# Designing a minibinder against enoyl-(acyl carrier protein) reductase

A tyrosine projects from one helix of the site, beside a β-strand whose backbone offers hydrogen bonds to an incoming partner. The target is an alphaproteobacterial enoyl-(acyl carrier protein) reductase, and the binder is a miniprotein of 64 residues. All structures and binding outcomes described here are computed, and none comes from experiment.

Target sequence: MTSPSISRTSSRRSCTYARALATEYGRDGIRANAICPGSVRTAAWDHRIEKDPDIIARVSRLYPLGRLVEPTEVANAAVFLASPLSSGITGTALPVDAGLTAGNLSFIEQIA

Starting binder: GGLIIRIGKNIFIFPDDFTPEEQEEIKEAIIEAFRRYLEENGDEKEEEKFKIIDFDELEELFLN

Here is the predicted structure of the unmutated complex.
Amino acid sequence: MTSPSISRTSSRRSCTYARALATEYGRDGIRANAICPGSVRTAAWDHRIEKDPDIIARVSRLYPLGRLVEPTEVANAAVFLASPLSSGITGTALPVDAGLTAGNLSFIEQIA
Amino acid sequence: GGLIIRIGKNIFIFPDDFTPEEQEEIKEAIIEAFRRYLEENGDEKEEEKFKIIDFDELEELFLN
Repeated sequence: MTSPSISRTSSRRSCTYARALATEYGRDGIRANAICPGSVRTAAWDHRIEKDPDIIARVSRLYPLGRLVEPTEVANAAVFLASPLSSGITGTALPVDAGLTAGNLSFIEQIA
Repeated sequence: GGLIIRIGKNIFIFPDDFTPEEQEEIKEAIIEAFRRYLEENGDEKEEEKFKIIDFDELEELFLN
């Protein structure tokens, strides 16, 4: 079963870069933030579904929202972080992962 | 490397955990969302500063 593939190393590197850029260039009014998506529902999944028709259902159970993230949801987070609505946010990493990193749904299902 | 996108004075950093096909589809969604945002908010100068840059090319992030 394919779990969400965002590695701790990749997310940690992105968070480190966001912090560095925000710290170095904040006085110039530059904000820098990372976006850390979970598995995103892209056309690449079409081949996986043909090979294993149940894969989306199985992967979706790992996510508290019960589904994968859509590309538009990632894009909307990017717009928010670039807009004045987030003017006080810099140097951070924003998970857009349908709740994947918030807890352990697999454990909850075992004790339910 | 990952994807870095700059819109005016805003930088966001995208991990490189995706296949090239997935990354391109996500990038296209981001570009389209920013295009629509700028059209609705009327900031044509921000569009001219839109760049998609590999992280290793940081010096370009700070061109005036």

The tyrosine is target Y17, touched by binder F55 and I13. The binder's second strand, which carries I13, pairs with the target strand at R31, N33 and I35, while its first helix lies across target P71, A75 and V79. Each round mutates the best design so far, called the parent, which is replaced only when predicted binding improves. Mutations always refer to the binder.

## 1. I7M+E21D

I7M+E21D is predicted to bind about as tightly as the parent. Isoleucine in the binder's first strand rests against target A82, which the more flexible methionine only grazes. Position 21 makes no lasting contact with either acidic side chain. Binder L58 gains a contact with target L21, to no net effect.

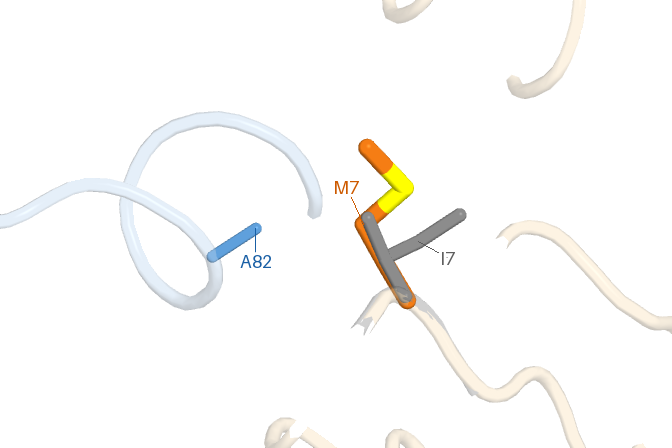
I7M beside target A82, with the old side chain in gray, the new one in orange and target residues in blue. Throughout, dashed lines are the polar contacts of just the one model drawn; the text counts only contacts that most of the models share.

## 2. A29F+A33I

With A29F+A33I, the design is predicted to bind more weakly. The parent's alanines, both in the first helix, meet target P71 and A75 respectively. F29 adds target T72, and I33 adds T72 and V79. More contact is thus no guarantee of a better fit, and the extra bulk may hold the helices apart.

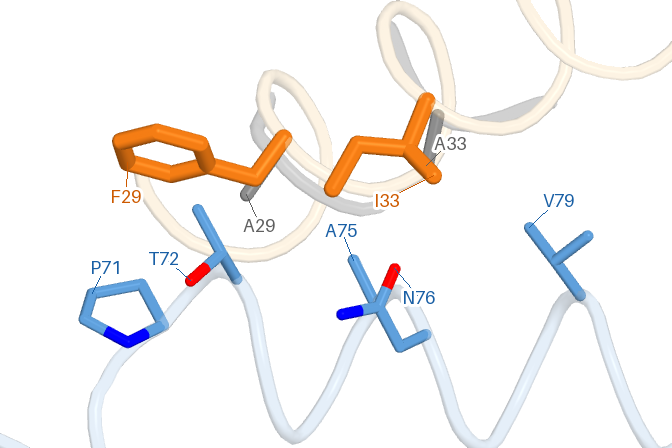
A29F and A33I with target P71, T72, A75, N76 and V79.

## 3. N10W+F34M

N10W+F34M leaves predicted binding essentially unchanged. Binder N10 hydrogen-bonds to target R31 and the backbone of A82, whereas tryptophan finds no stable partner. M34 keeps the phenylalanine's contacts with target V79 and A82 but loses A78. The pose shifts, and binder K9 loses its bond to target D28. These losses do not explain the level outcome.

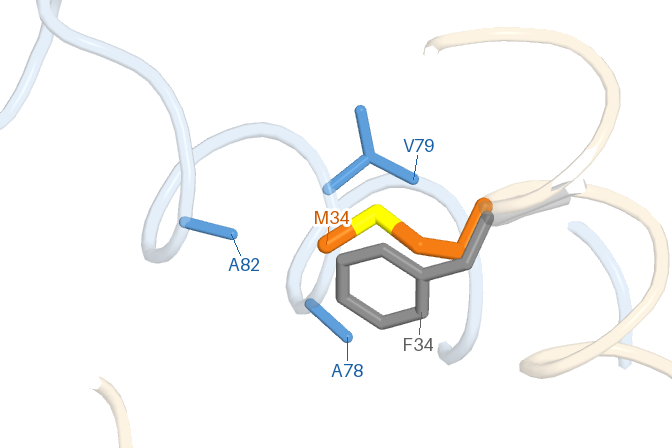
F34M with target A78, V79 and A82.

## 4. R6H+F62L

Predicted binding holds steady with R6H+F62L. Neither residue at position 6 engages the target consistently. In the binder's last helix, F62 lies against target Y25 and I30, and leucine instead touches L21 and Y25. This hydrophobic patch appears to accept an aliphatic side chain in place of a ring.

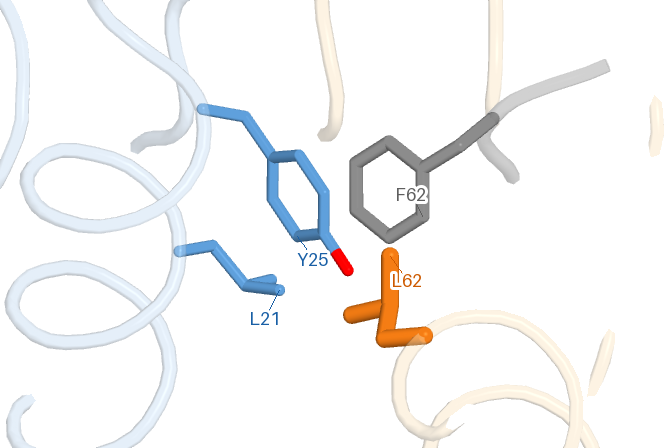
F62L with target L21 and Y25, the old binder superimposed on the new pose.

## 5. F14L

The single mutation F14L is predicted to bind much as the parent does. Phenylalanine on the pairing strand spans target I35 and V74, while leucine reaches only I35. Binder I26 takes up contact with V74, which may compensate for the smaller side chain.

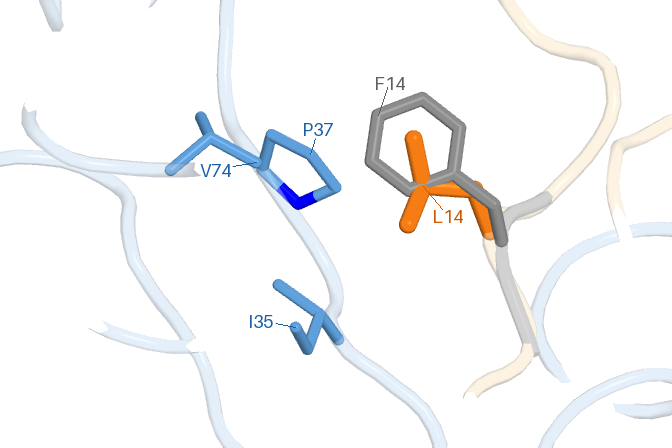
F14L with target I35, P37 and V74.

## 6. K9N+I13P

K9N+I13P is predicted to bind more weakly. N9 retains backbone pairing with target R31, but loses the lysine's bond to the D28 backbone and its contacts with target G29 and I30. Proline, which has no amide hydrogen, gives up the isoleucine's pairing with target N33 and I35, along with contacts to S14 and Y17. Broken strand pairing is a likely cause, although either mutation could contribute.

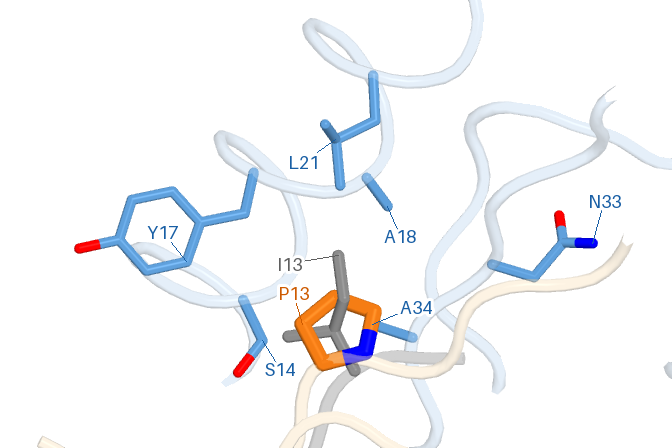
I13P with target S14, Y17, A18, L21, N33 and A34.

## 7. I13F

I13F is predicted to bind more tightly and becomes the parent. Phenylalanine preserves the backbone bonds to target N33 and I35 and the contacts with S14, Y17, A18 and A34, and it also reaches L21. The larger ring probably fills the hydrophobic space between the target's helix and strand more completely. Binder F62 also gains a hydrogen bond, involving backbone, with target Y25.

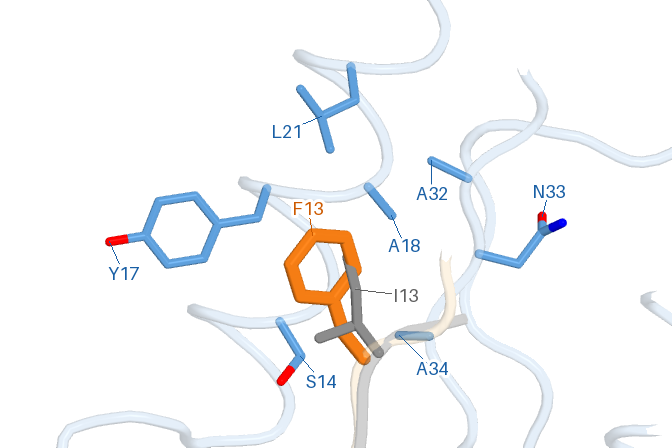
I13F among target S14, Y17, A18, L21 and A34.

## 8. N10F+A33M

Combining N10F+A33M gives a design predicted to bind more weakly. F10 still touches target R31 and A82 but cannot make the asparagine's hydrogen bonds. M33 spreads beyond target A75 to T72, N76 and V79. Since N10W was tolerated in round 3, crowding at position 33 is the more tempting explanation, though this pair cannot establish it.

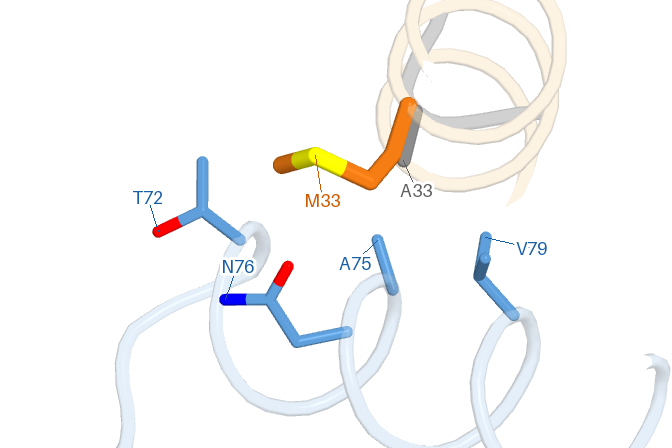
A33M with target T72, A75, N76 and V79.

## 9. G2T+D16K

G2T+D16K makes no appreciable difference to predicted binding. Neither original loop residue has a persistent target contact. T2 brushes target S14, and K16 settles against P37. Elsewhere, binder I26 gains target P71 while binder F18 loses target V40, so the changes may cancel.

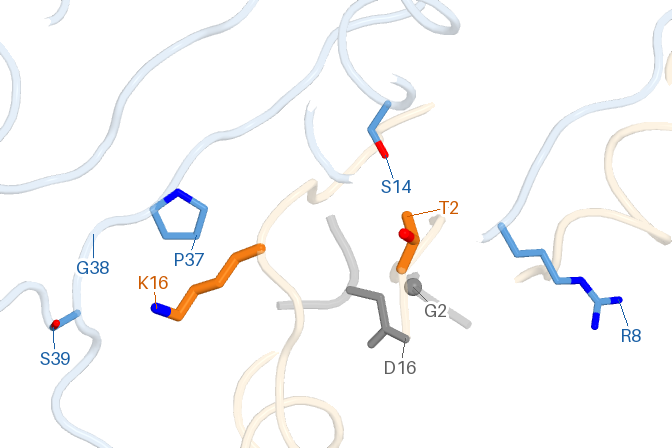
G2T and D16K with target R8, S14, P37, G38 and S39, the old binder superimposed on the new pose.

## 10. K9I+F12W

The K9I+F12W variant is predicted to bind more weakly. I9 keeps only the contact with target I30, losing the hydrogen bonds to D28 and R31. On the pairing strand, F12 touches target L81 and A82, whereas tryptophan meets I35, A78 and A82. Binder F13 also loses its backbone pairing with target N33, suggesting that one or both mutations disturb the shared sheet.

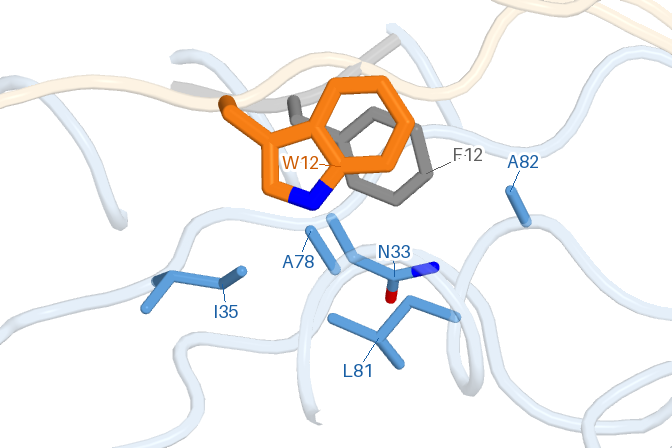
F12W with target N33, I35, A78, L81 and A82.

## 11. I7T

On its own, I7T is predicted to bind more weakly. Threonine still touches target A82, and binder I11 and F34 even gain contacts, so the contact pattern does not account for the result. Since methionine was tolerated here, the smaller, polar side chain may suit this nonpolar spot less well or support the binder's own fold less effectively.

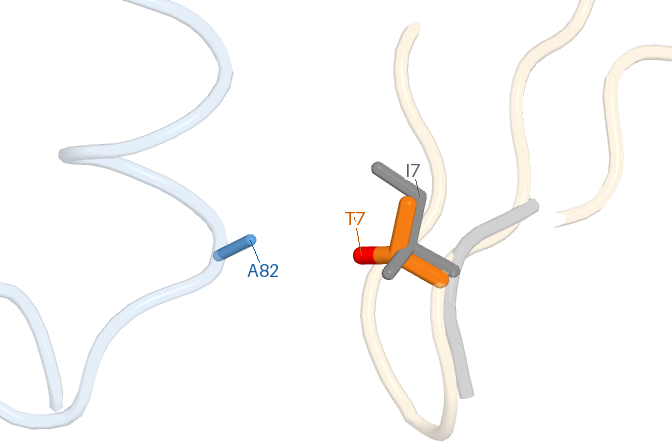
I7T beside target A82.

## 12. I30V+A33W

I30V+A33W is predicted to bind far more weakly. In the parent, binder I30 rests on target A75 and A78, and binder A33 on target A75. The variant cannot be placed reliably, so no new contacts can be assigned. Tryptophan may be too large for this close helical approach, but shortening position 30 could also matter.

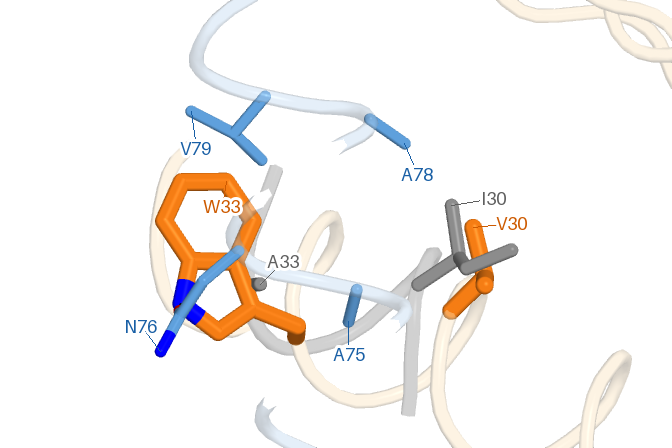
I30V and A33W with target A75, N76, A78 and V79.

## 13. K9L+N10I

After K9L+N10I, the binder is predicted to bind more weakly. The parent's polar pair hydrogen-bonds to target D28, R31 and A82, while the hydrophobic replacements only skim the stretch from target I30 to N33. Binder I11 loses its backbone pairing with target R31, and binder F13 loses target L21. The loosening seems to spread along the strand.

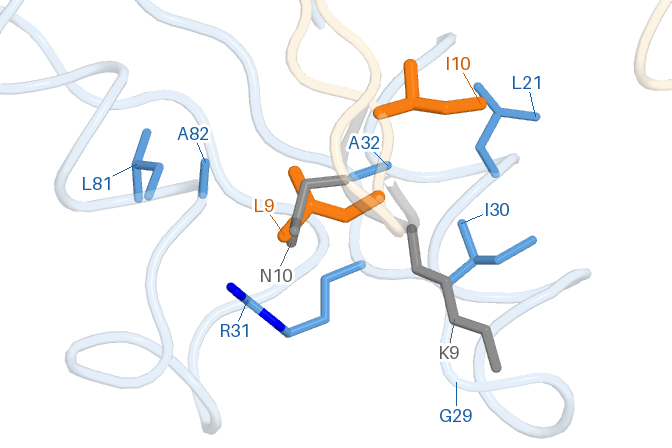
K9L and N10I with target L21, G29, I30, R31, A32, L81 and A82.

## 14. E25M+F62Y

E25M+F62Y is also predicted to bind more weakly. In the first helix, glutamate bonds to the backbone of target A43 and touches T42 and P71. Methionine, lacking the carboxylate, keeps only T42. Y62 retains target L21 but loses the parent's packing and hydrogen bond with Y25. Either loss could underlie the decline.

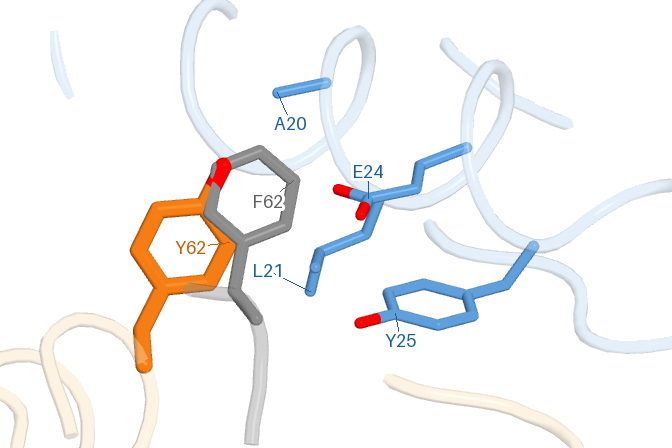
F62Y with target A20, L21, E24 and Y25.

## 15. F12L+F55W

The pair F12L+F55W is predicted to bind more tightly, and both mutations are carried forward. Position 12 keeps target L81 and exchanges A82 for A78, while binder F34 regains target V79. W55 lies against target Y17, as phenylalanine did. Leucine may fit the helical surface more comfortably, and the indole may cover more of the tyrosine, but their contributions cannot be separated.

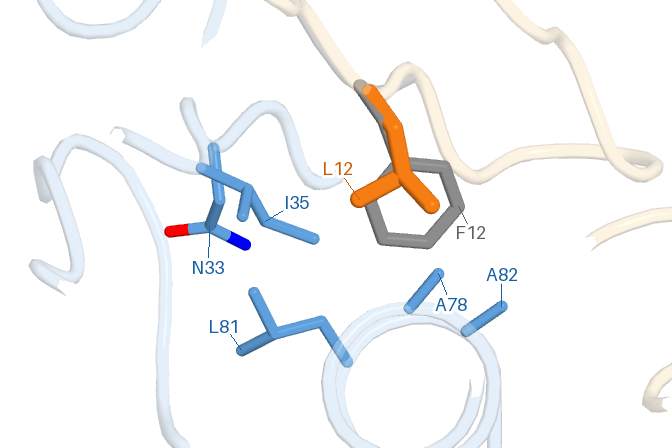
F12L with target N33, I35, A78, L81 and A82.

## 16. T19S+D56E

With T19S+D56E, predicted binding stays level. Position 19, in a loop, and position 56, in the last helix, form no lasting target contacts before or after. Both exchanges are conservative and presumably leave the interface undisturbed.

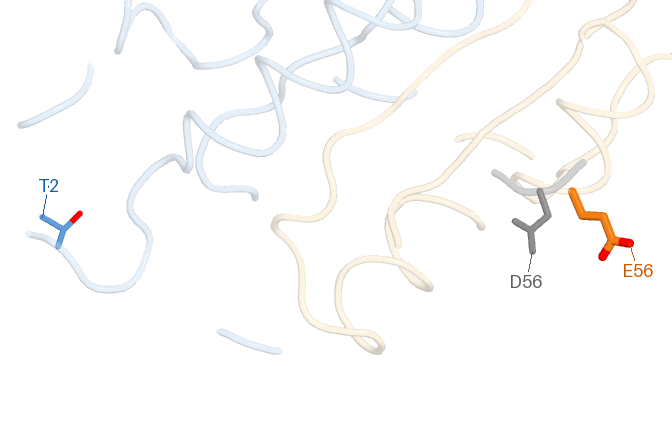
D56E with target T2.

## 17. I11P+F13P

I11P+F13P is predicted to bind far more weakly. The original residues pair with target R31, N33 and I35, and all of that pairing disappears. The binder adopts a different pose, with P11 just reaching target S11 and P13 lying against target L62 and L100. Prolines neither donate backbone hydrogen bonds nor fit a regular strand well, which probably explains the displacement.

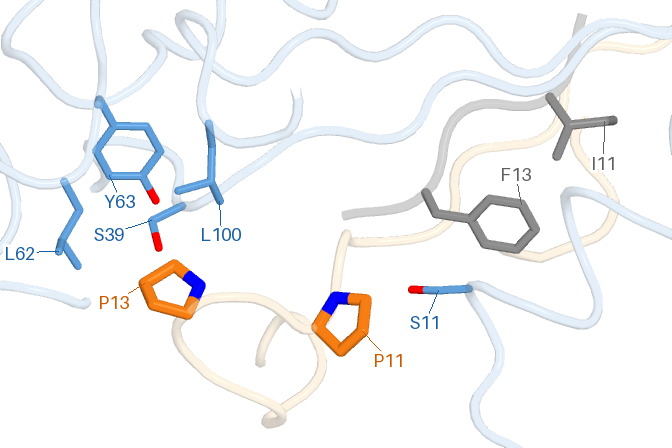
I11P and F13P with target S11, S39, L62, Y63 and L100, the old binder superimposed on the new pose.

## 18. D16K+E44P

D16K+E44P is predicted to bind more tightly and becomes the parent. D16, which in the preceding parent touches and backbone-bonds to target T9, gives way to a lysine against P37. Position 44, in the second helix, has no steady target contact in either form. Binder P15 gains target S14 and binder I26 gains target P71, while some other contacts lapse.

D16K gave no benefit alongside G2T in round 9, so the gain may depend on the changed background or on proline stiffening the binder. The contacts do not settle the question.

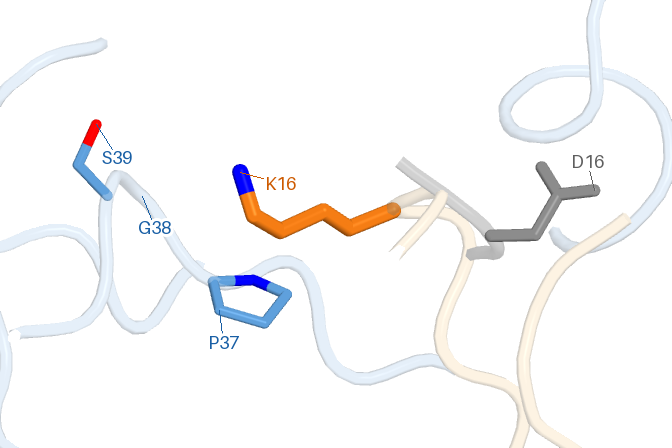
D16K with target P37, G38 and S39, the old binder superimposed on the new pose.

## 19. P15A

P15A is predicted to bind about as tightly as the parent, which is retained. Proline, just past the pairing strand, touches target S11, S14 and C36 and makes a backbone hydrogen bond with S10. Alanine keeps only C36, but its free amide allows backbone pairing with target I35. The new bond may offset the lost packing.

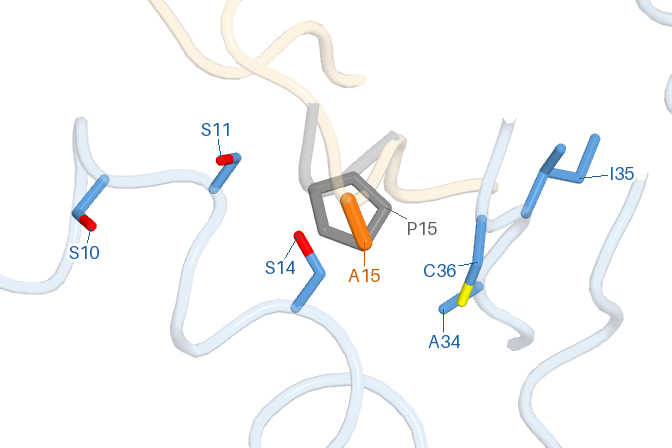
P15A with target S10, S11, S14, A34, I35 and C36.

## The final design and the preferences of the site

The best design is that of round 18, carrying F12L+I13F+D16K+E44P+F55W. It is predicted to bind far more tightly than the starting binder, and its interface is modelled with confidence.

Final binder: GGLIIRIGKNILFFPKDFTPEEQEEIKEAIIEAFRRYLEENGDPKEEEKFKIIDWDELEELFLN

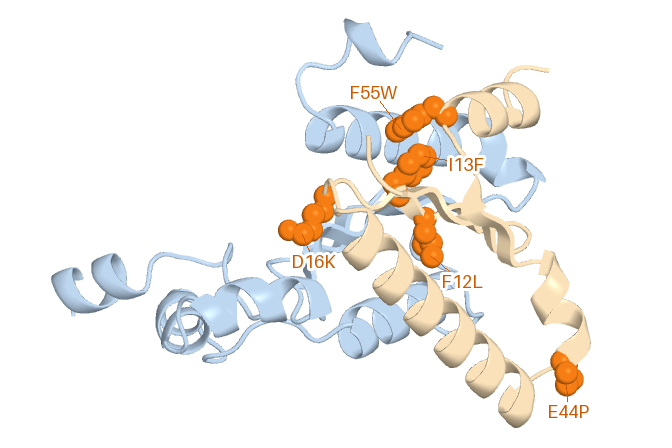
The final complex, with the target in pale blue, the binder in pale orange and side chains that differ from the start as orange spheres.

The predictions favor a binder that extends the target's sheet, pairing binder positions 9, 11 and 13 with target R31, N33 and I35. Position 13 does best with phenylalanine, reaching target Y17, A18 and L21, and this is the only gain traced to a single mutation. Leucine at 12, against target A78 and L81, and tryptophan at 55, against target Y17, are favored as a pair, as are lysine at 16 and proline at 44.

Around this core, the models favor hydrophobic side chains at binder positions 7, 14 and 62, with some freedom of shape. They also support keeping binder K9 and E25, which bond to the backbone of target D28 and A43, and a small residue at 33, facing target A75, although these preferences rest on paired mutations. The changes to avoid are proline at 11 or 13, a hydrophobic replacement at 9, threonine at 7, and added bulk where the first helix meets the target.